The target was a stress responsive A/B barrel domain with the sequence: MIRHMLLVRWKPEFPEAQRQDWLDKVRALPEKIETIRSLSVGADVLDGQRSWDHGLVADFDSLDDVRAYAVHPDHLPLIAISGPNTEAMASVDFTI

The starting binder was a nanobody (VHH) with the sequence: EVQLVESGGGLVQPGGSLRLSCAASGFTFSDYSMSWVRQAPGKGLEWIGRIYDVGATVYNPSLKSLVTISRDNSKNTLYLQMNSLRAEDTATYYCARAEDPFFFGLEDLDIWGQGTTVTVSS

This is the structural model for those sequences.
Amino acid sequence: MIRHMLLVRWKPEFPEAQRQDWLDKVRALPEKIETIRSLSVGADVLDGQRSWDHGLVADFDSLDDVRAYAVHPDHLPLIAISGPNTEAMASVDFTI
Amino acid sequence: EVQLVESGGGLVQPGGSLRLSCAASGFTFSDYSMSWVRQAPGKGLEWIGRIYDVGATVYNPSLKSLVTISRDNSKNTLYLQMNSLRAEDTATYYCARAEDPFFFGLEDLDIWGQGTTVTVSS
């Protein structure tokens, strides 16, 4: 099983309402993409020096399922939103 | 040596079309995602879009109606089709190799071409 973790830092000009809309669409992905075994996404609440803006954790049966998720037709519109509007992203994919 | 070489730039009239090519060498082209980026004179870099190794595409929403990205893995070549060109599309256009399937924009682009210049002018 593979755990996919993602951290997002938005550009300052990306509005909060649109950040929330992105969050809501990400939360709905398990309903559309059957290979997602679990998914949690949320805004940072610590607001510390090393904090990012949002975090995501998702679990998959295999690395092949992670790769298919990346290009899934229901996932790509979310990438189109986040790509132009993120300052930075970080990720790790590991075996559990 | 990993190389990306863009071609097909030049002068085009407003409303015209161009197809840019990017020839890849020195790596297994079919294993990588690829991106197009542009830089207008005196402006910052603007991400255009990505094509994944499997052929799926994602575009900057502000440019989606103007461009189409494609690839031919048998020729190790990436393409950018541009239609209905406007003066504001005048820029140097770069192809670049993407490392991470979940990132776009400029941060995950590890290898860049030299660029090809497109001028849209009457």

The site comprised a helical stretch of the target between Val66 and Gly83, loop residues Pro84 and Thr86, and strand residues including His4, Glu87, Ala88 and Met89. Initially, the binder's CDR2 met the helical stretch through Tyr52, Val54 and Val58, its framework covered target Pro84, and its CDR3 spanned helix and strand through Phe102, Phe103, Phe104 and Glu107. Numbering is sequential along each chain and follows no antibody scheme. All structures and binding effects were computed, not measured, and may be mistaken. Each round applied substitutions to the baseline, the best binder up to that point.

In round 1, Y52T/F102T left the nanobody a weaker predicted binder. Binder Tyr52 had rested against target Val71, and binder Phe102 against target His4, Val66, Tyr69, Ala70 and His75. The variant could not be placed reliably, so its contacts were unknown, although threonine would plausibly cover less surface than either ring. The starting design remained the baseline.

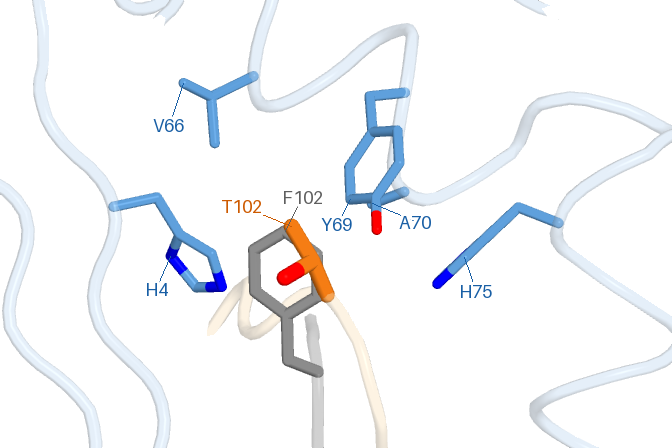
F102T near target His4, Val66, Tyr69, Ala70 and His75, with the old side chain gray, the new one orange and target residues blue. The close-ups each come from a single predicted structure, whose polar contacts are dashed; the discussion ignores those that don't recur across predictions.

In round 2, the model suggested that G105T/E107N enhanced recognition of the target. Binder Gly105 had made no consistent contact, whereas threonine lay against target Ala88 and Met89. At binder position 107, packing with target Ala88 gave way to a hydrogen bond to the Glu87 backbone. Either change along this strand may have offset the separation of binder Phe102 from target His75. Both were kept.

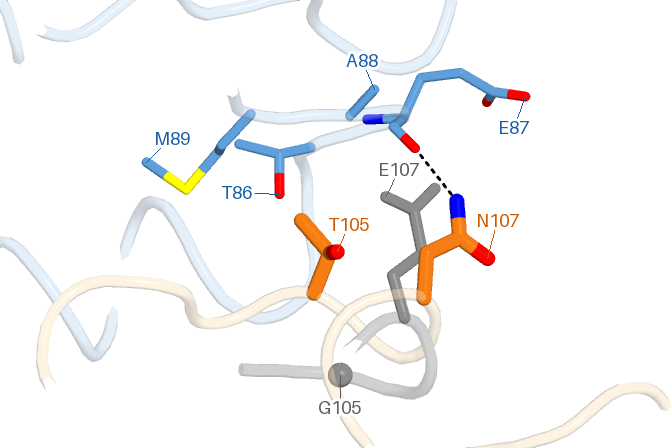
G105T/E107N beside target Thr86, Glu87, Ala88 and Met89.

Round 3 altered the binder by Y52F/A56V, and its predicted grip tightened. Without its hydroxyl, the binder's ring at 52 kept target Val71 and exchanged Leu76 for Ala70 and Ile79. Binder Val56 settled against target Val71 and Leu76, which alanine had only grazed. Both substitutions appeared suited to this nonpolar helical face, and binder Asn107 also gained a hydrogen bond to the target Met89 backbone. The pair entered the baseline.

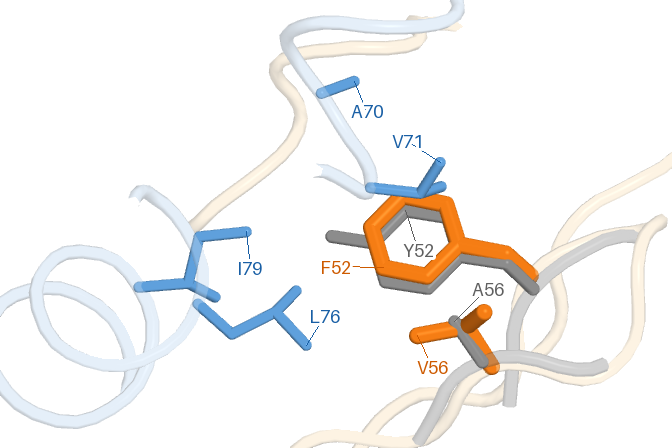
Y52F/A56V with target Ala70, Val71, Leu76 and Ile79.

In round 4, V56L/F102R made the nanobody a weaker binder in the prediction. Although larger than valine, binder Leu56 lost target Leu76 and scarcely reached Val71. Binder Arg102 found no stable partner where phenylalanine had met target Val66 and Ala70. Poor fit at 56 or a positive charge near target Arg67 could have been responsible, and neither substitution was retained.

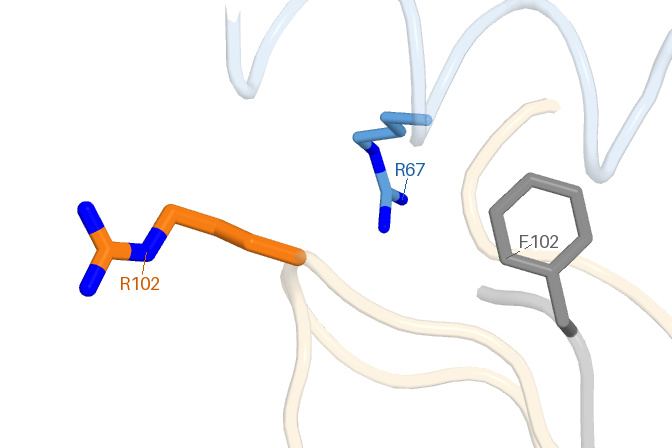
F102R near target Arg67, with the old binder laid onto the new pose.

In round 5, modelling indicated that P101M/F102N had little effect on recognition. Neither new residue engaged the target consistently, so binder position 102 gave up target Val66 and Ala70, while binder Phe104 also lost target His75 and Ile79. The contacts did not explain why these losses were tolerated. The baseline stayed as it was.

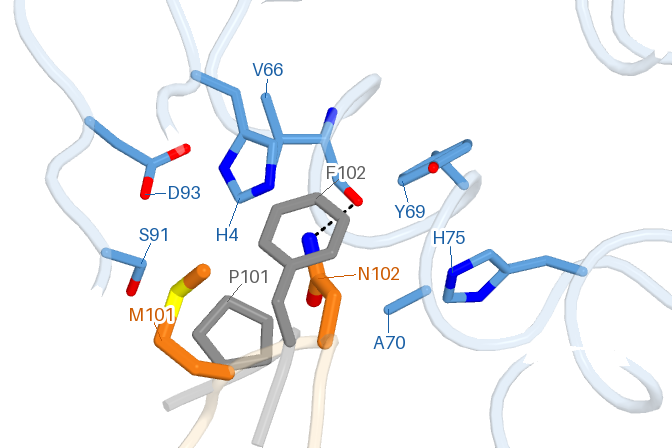
P101M/F102N with target residues including His4, Val66, Tyr69 and Ala70.

Round 6 introduced D31S/P101L/F103G, which tightened the modelled grip. Unlike proline, binder Leu101 reached target Arg67 and Ala70, plausibly using the nonpolar stem of the arginine. Binder positions 31 and 103 had no lasting contacts before or after, and the hydrogen bond from binder Asn107 moved from the backbone of target Met89 to that of Glu87. Leucine offered the most visible explanation but was not tested alone. All three substitutions were carried forward.

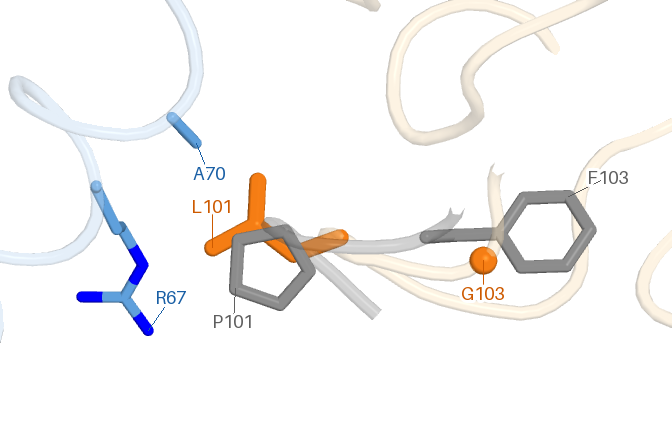
P101L/F103G beside target Arg67 and Ala70.

In round 7, F52L/Y59R/F104M left a far weaker predicted binder, and it was discarded. In the baseline, binder Phe52 had covered target Ala70, Val71 and Ile79, binder Phe104 had met target His75 and Ile79, and binder Tyr59 had just brushed target Ala80. No dependable complex emerged for the variant. Replacing both rings around target Ile79 with more flexible side chains was a possible cause.

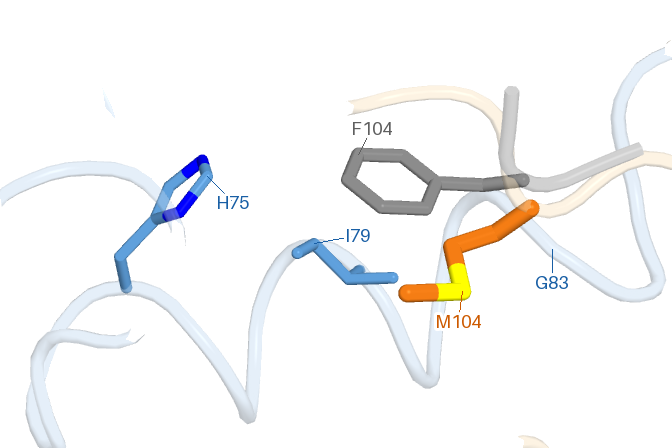
F104M with target His75, Ile79 and Gly83.

In round 8, the model suggested that N107D did not appreciably affect recognition. Binder Asn107 had hydrogen-bonded to the target Glu87 backbone, whereas aspartate, which lacks the amide donor, only skimmed Glu87 and Ala88. This single substitution implied that the bond contributed little. Asparagine remained in the baseline.

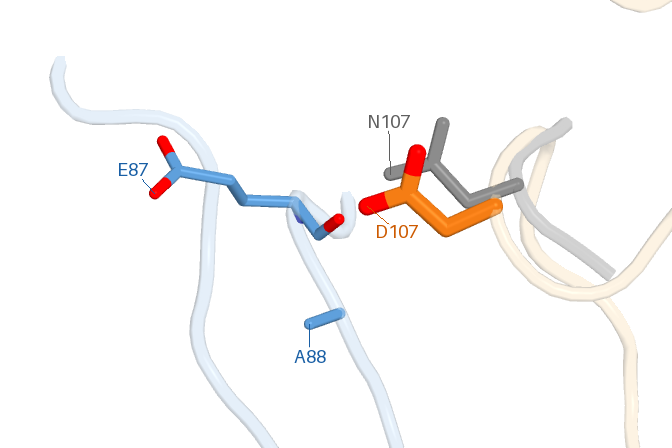
N107D beside target Glu87 and Ala88.

Round 9 changed the binder by F52L/T57S, and its computed grip loosened sharply. The variant had no trustworthy placement on the target. Binder Thr57 had been only marginally in touch with target Leu76, so losing the Phe52 ring from target Ala70, Val71 and Ile79 seemed the likelier cause, though the effects were not separated. Both substitutions were dropped.

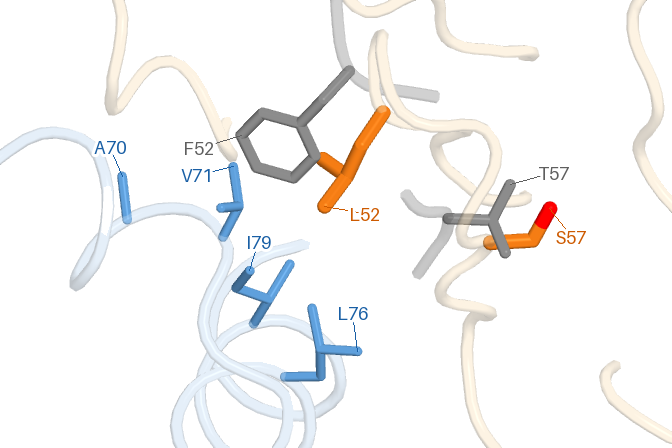
F52L/T57S with target Ala70, Val71, Leu76 and Ile79.

In round 10, S33H made the nanobody a stronger predicted binder. Neither serine nor histidine at this CDR1 position held a persistent contact with the target, so the contacts did not account for the gain. An indirect effect on the neighbouring binder loops was conceivable. His33 joined the baseline.

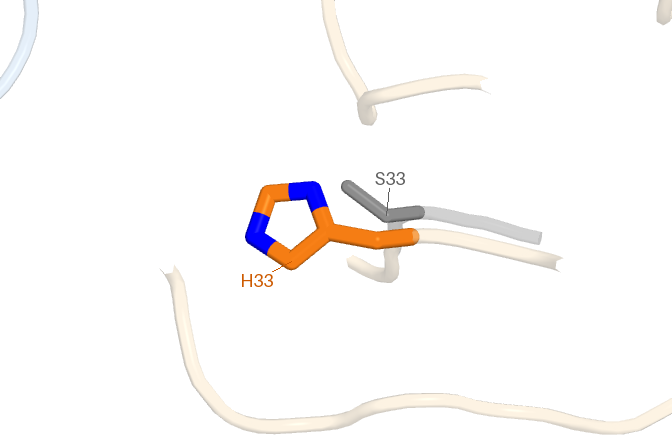
S33H, with no target residue close enough to be drawn.

In round 11, F52Y/F102V was predicted to hinder recognition severely. Binder Tyr52 formed a hydrogen bond to the target Ala70 backbone but lost Ile79. The smaller binder Val102 kept target His4 and Ala70 without reaching Val66 or Tyr69, and binder Leu101 slipped off target Ala70. The added bond apparently did not compensate for the reduced packing, and the baseline stood.

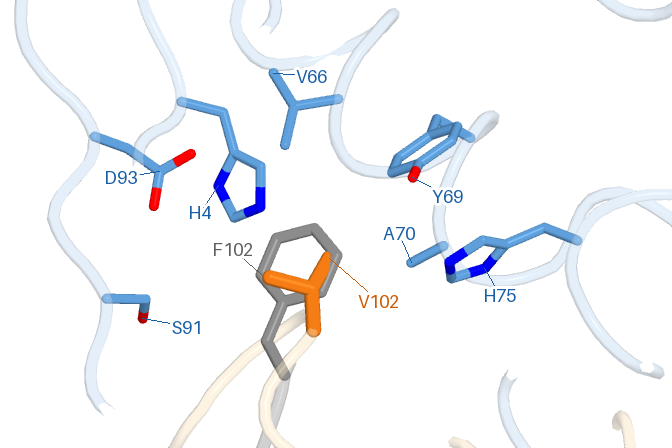
F102V among target residues including His4, Val66, Tyr69 and Ala70.

Round 12 restored two starting residues through F52Y/V56A, loosening the predicted grip. Binder Tyr52 lay on target Val71 and Leu76, away from Ala70 and Ile79, while binder Ala56 retained only target Val71. Binder Phe104 also lost target His75. The result mirrored round 3 and again supported phenylalanine and valine as a pair, so the reversal was not adopted.

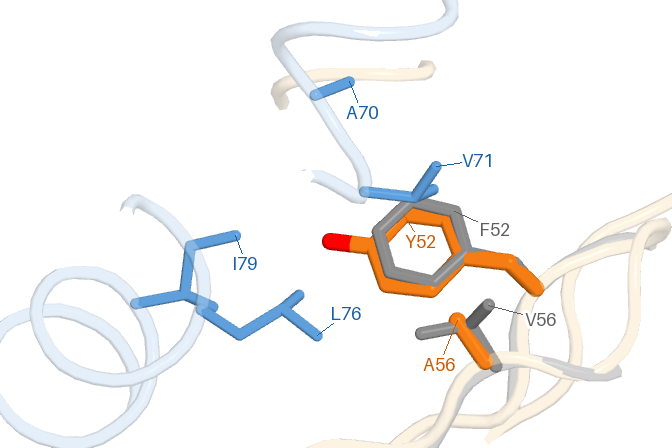
F52Y/V56A with target Ala70, Val71, Leu76 and Ile79.

In round 13, V58Y/F102K/T105E left a much weaker binder in the model, with no reliable bound arrangement. Binder Val58 had sat against target Leu76, Ile79 and Ala80, binder Phe102 against the patch around target Tyr69, and binder Thr105 against target Met89. Extra bulk at the first position or charge at the other two may have disrupted this largely nonpolar packing. None was kept.

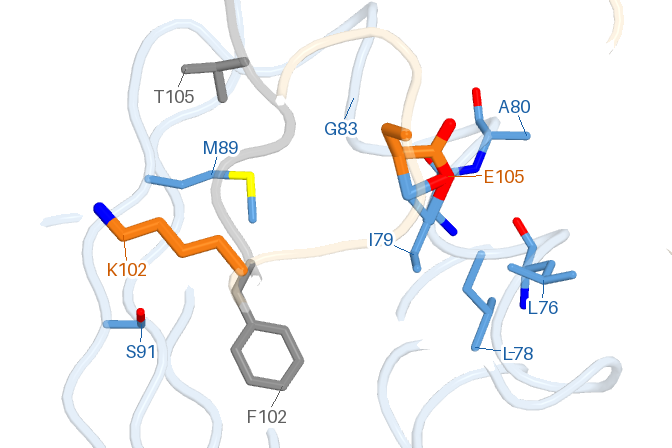
F102K/T105E with target residues including Leu76, Ile79, Ala80 and Met89.

In round 14, the model suggested that Y59V/E99P improved recognition. Binder Val59, like tyrosine before it, hardly touched target Ala80, and binder position 99 still had no regular partner on the target. Proline might have restrained CDR3 in a useful shape, but the contacts gave no explanation. Both substitutions passed into the baseline.

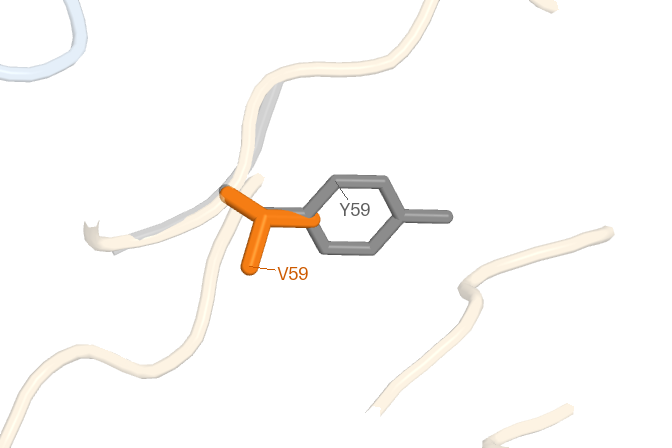
Y59V, with no target residue near enough to be drawn.

Round 15 altered the binder by F52Y/T105F, and its expected grip loosened greatly. Binder Tyr52 again traded target Ala70 and Ile79 for Leu76. Binder Phe105 lay against target Gly83 and Pro84 instead of Met89, and binder Asn107 lost its bond to target Glu87. Displacement on either the helical face or the strand could have contributed. The baseline was unchanged.

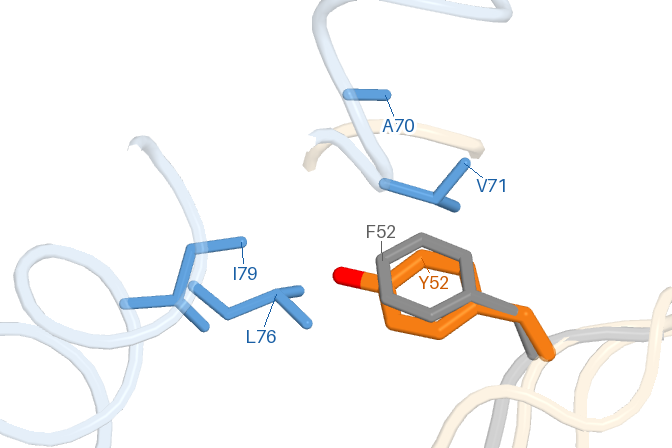
F52Y beside target Ala70, Val71, Leu76 and Ile79.

In round 16, F52M/L101F/T105S produced a far weaker predicted binder and was set aside. Binder Met52 held only target Val71, which binder Val56 no longer reached, and binder Phe104 lost target Met89. In contrast, binder Phe101 added target Val66 to Arg67 and Ala70, and binder Ser105 preserved the contact with target Met89. This pattern pointed toward position 52 without isolating it.

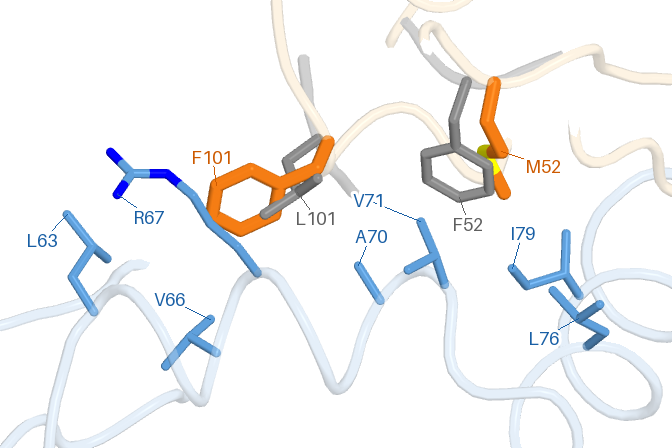
F52M/L101F with target residues including Val66, Arg67, Ala70, Val71 and Ile79.

In round 17, modelling suggested that L101M/F104W left recognition about the same. Binder Met101 covered target Arg67 and Ala70 as leucine had. Binder Trp104 kept target Ile79 and Met89, lost His75 and formed a hydrogen bond to Ser82. Both positions therefore seemed to accept another large hydrophobic side chain, but the substitutions were not carried forward.

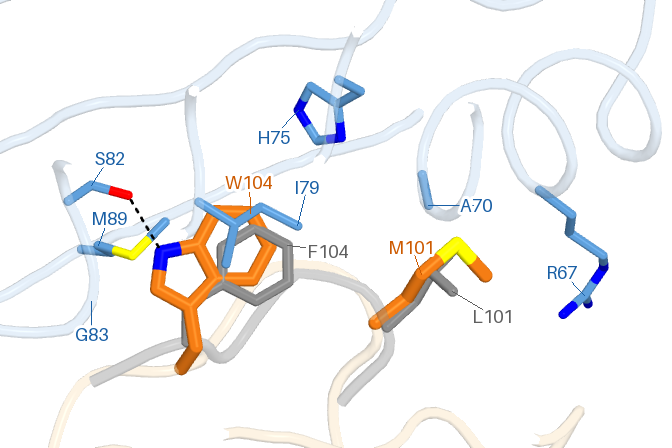
L101M/F104W with target residues including Arg67, Ala70, Ile79, Ser82 and Met89.

Round 18 introduced F102Y/T105I, and the computed grip became much looser. Binder Tyr102 retained target His4 but lost Val66, Tyr69 and Ala70, perhaps because its hydroxyl was poorly accommodated. Binder Ile105 met target Thr86 in place of Met89, and binder Phe104 lost target His75. Either substitution could have caused the decline, and both were rejected.

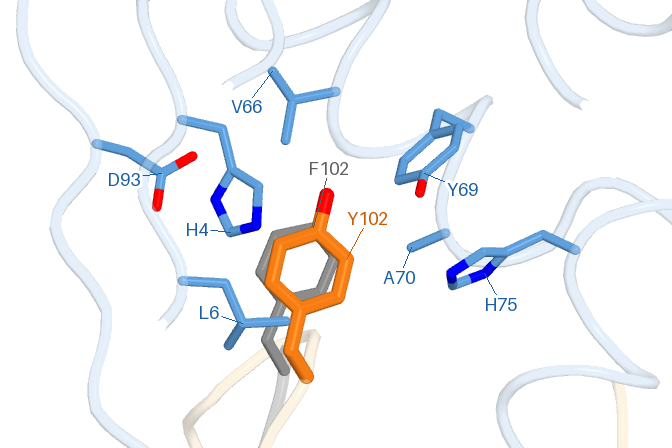
F102Y among target residues including His4, Val66, Tyr69, Ala70 and His75.

The best design overall was the baseline from round 14, which carried D31S/S33H/Y52F/A56V/Y59V/E99P/P101L/F103G/G105T/E107N. It was predicted to bind far better than the starting nanobody, and its interface was modelled with confidence. Its sequence was: EVQLVESGGGLVQPGGSLRLSCAASGFTFSSYHMSWVRQAPGKGLEWIGRIFDVGVTVVNPSLKSLVTISRDNSKNTLYLQMNSLRAEDTATYYCARAPDLFGFTLNDLDIWGQGTTVTVSS

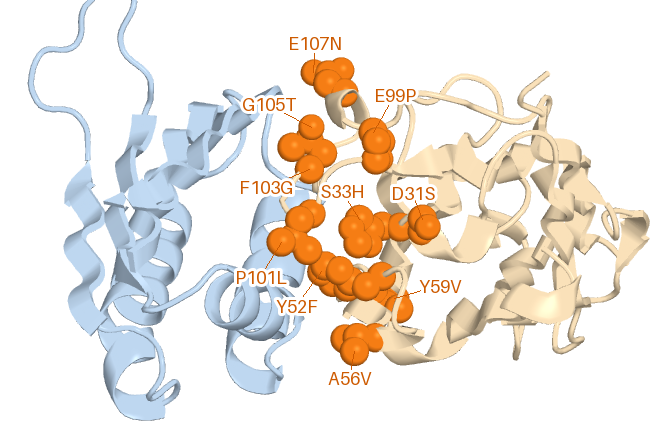
The whole final complex, with the target pale blue, the binder pale orange and side chains that differ from the start shown as orange spheres.

Overall, the predictions favored close, nonpolar coverage of the target's helical face. In the binder's CDR2, this meant Phe52 on target Ala70, Val71 and Ile79, with compact valines at 56 and 58 extending the coverage to target Leu76 and Ala80. In CDR3, it meant leucine or methionine at 101 against target Arg67 and Ala70, phenylalanine at 102 against target His4, Val66, Tyr69 and Ala70, and phenylalanine or tryptophan at 104 against target Ile79 and Met89. Binder Thr105 also met target Met89, while binder position 107 accepted asparagine or aspartate. Framework residues Trp47, Asn60 and Pro61 covered target Ala80, Gly83 and Pro84. Binder His33 and the Val59/Pro99 pair were favored for reasons that direct contacts did not reveal.

The predictions argued most consistently against replacing binder Phe52 or Thr105. Every variant with tyrosine, leucine or methionine in place of the former, or glutamate, phenylalanine, serine or isoleucine in place of the latter, fared worse, although each carried other substitutions. Variants replacing binder Phe102 were also disfavored, apart from one unexplained neutral result with asparagine. New hydrogen bonds did not reliably improve predicted binding, and the results gave no reason to trade well-fitted nonpolar packing for one.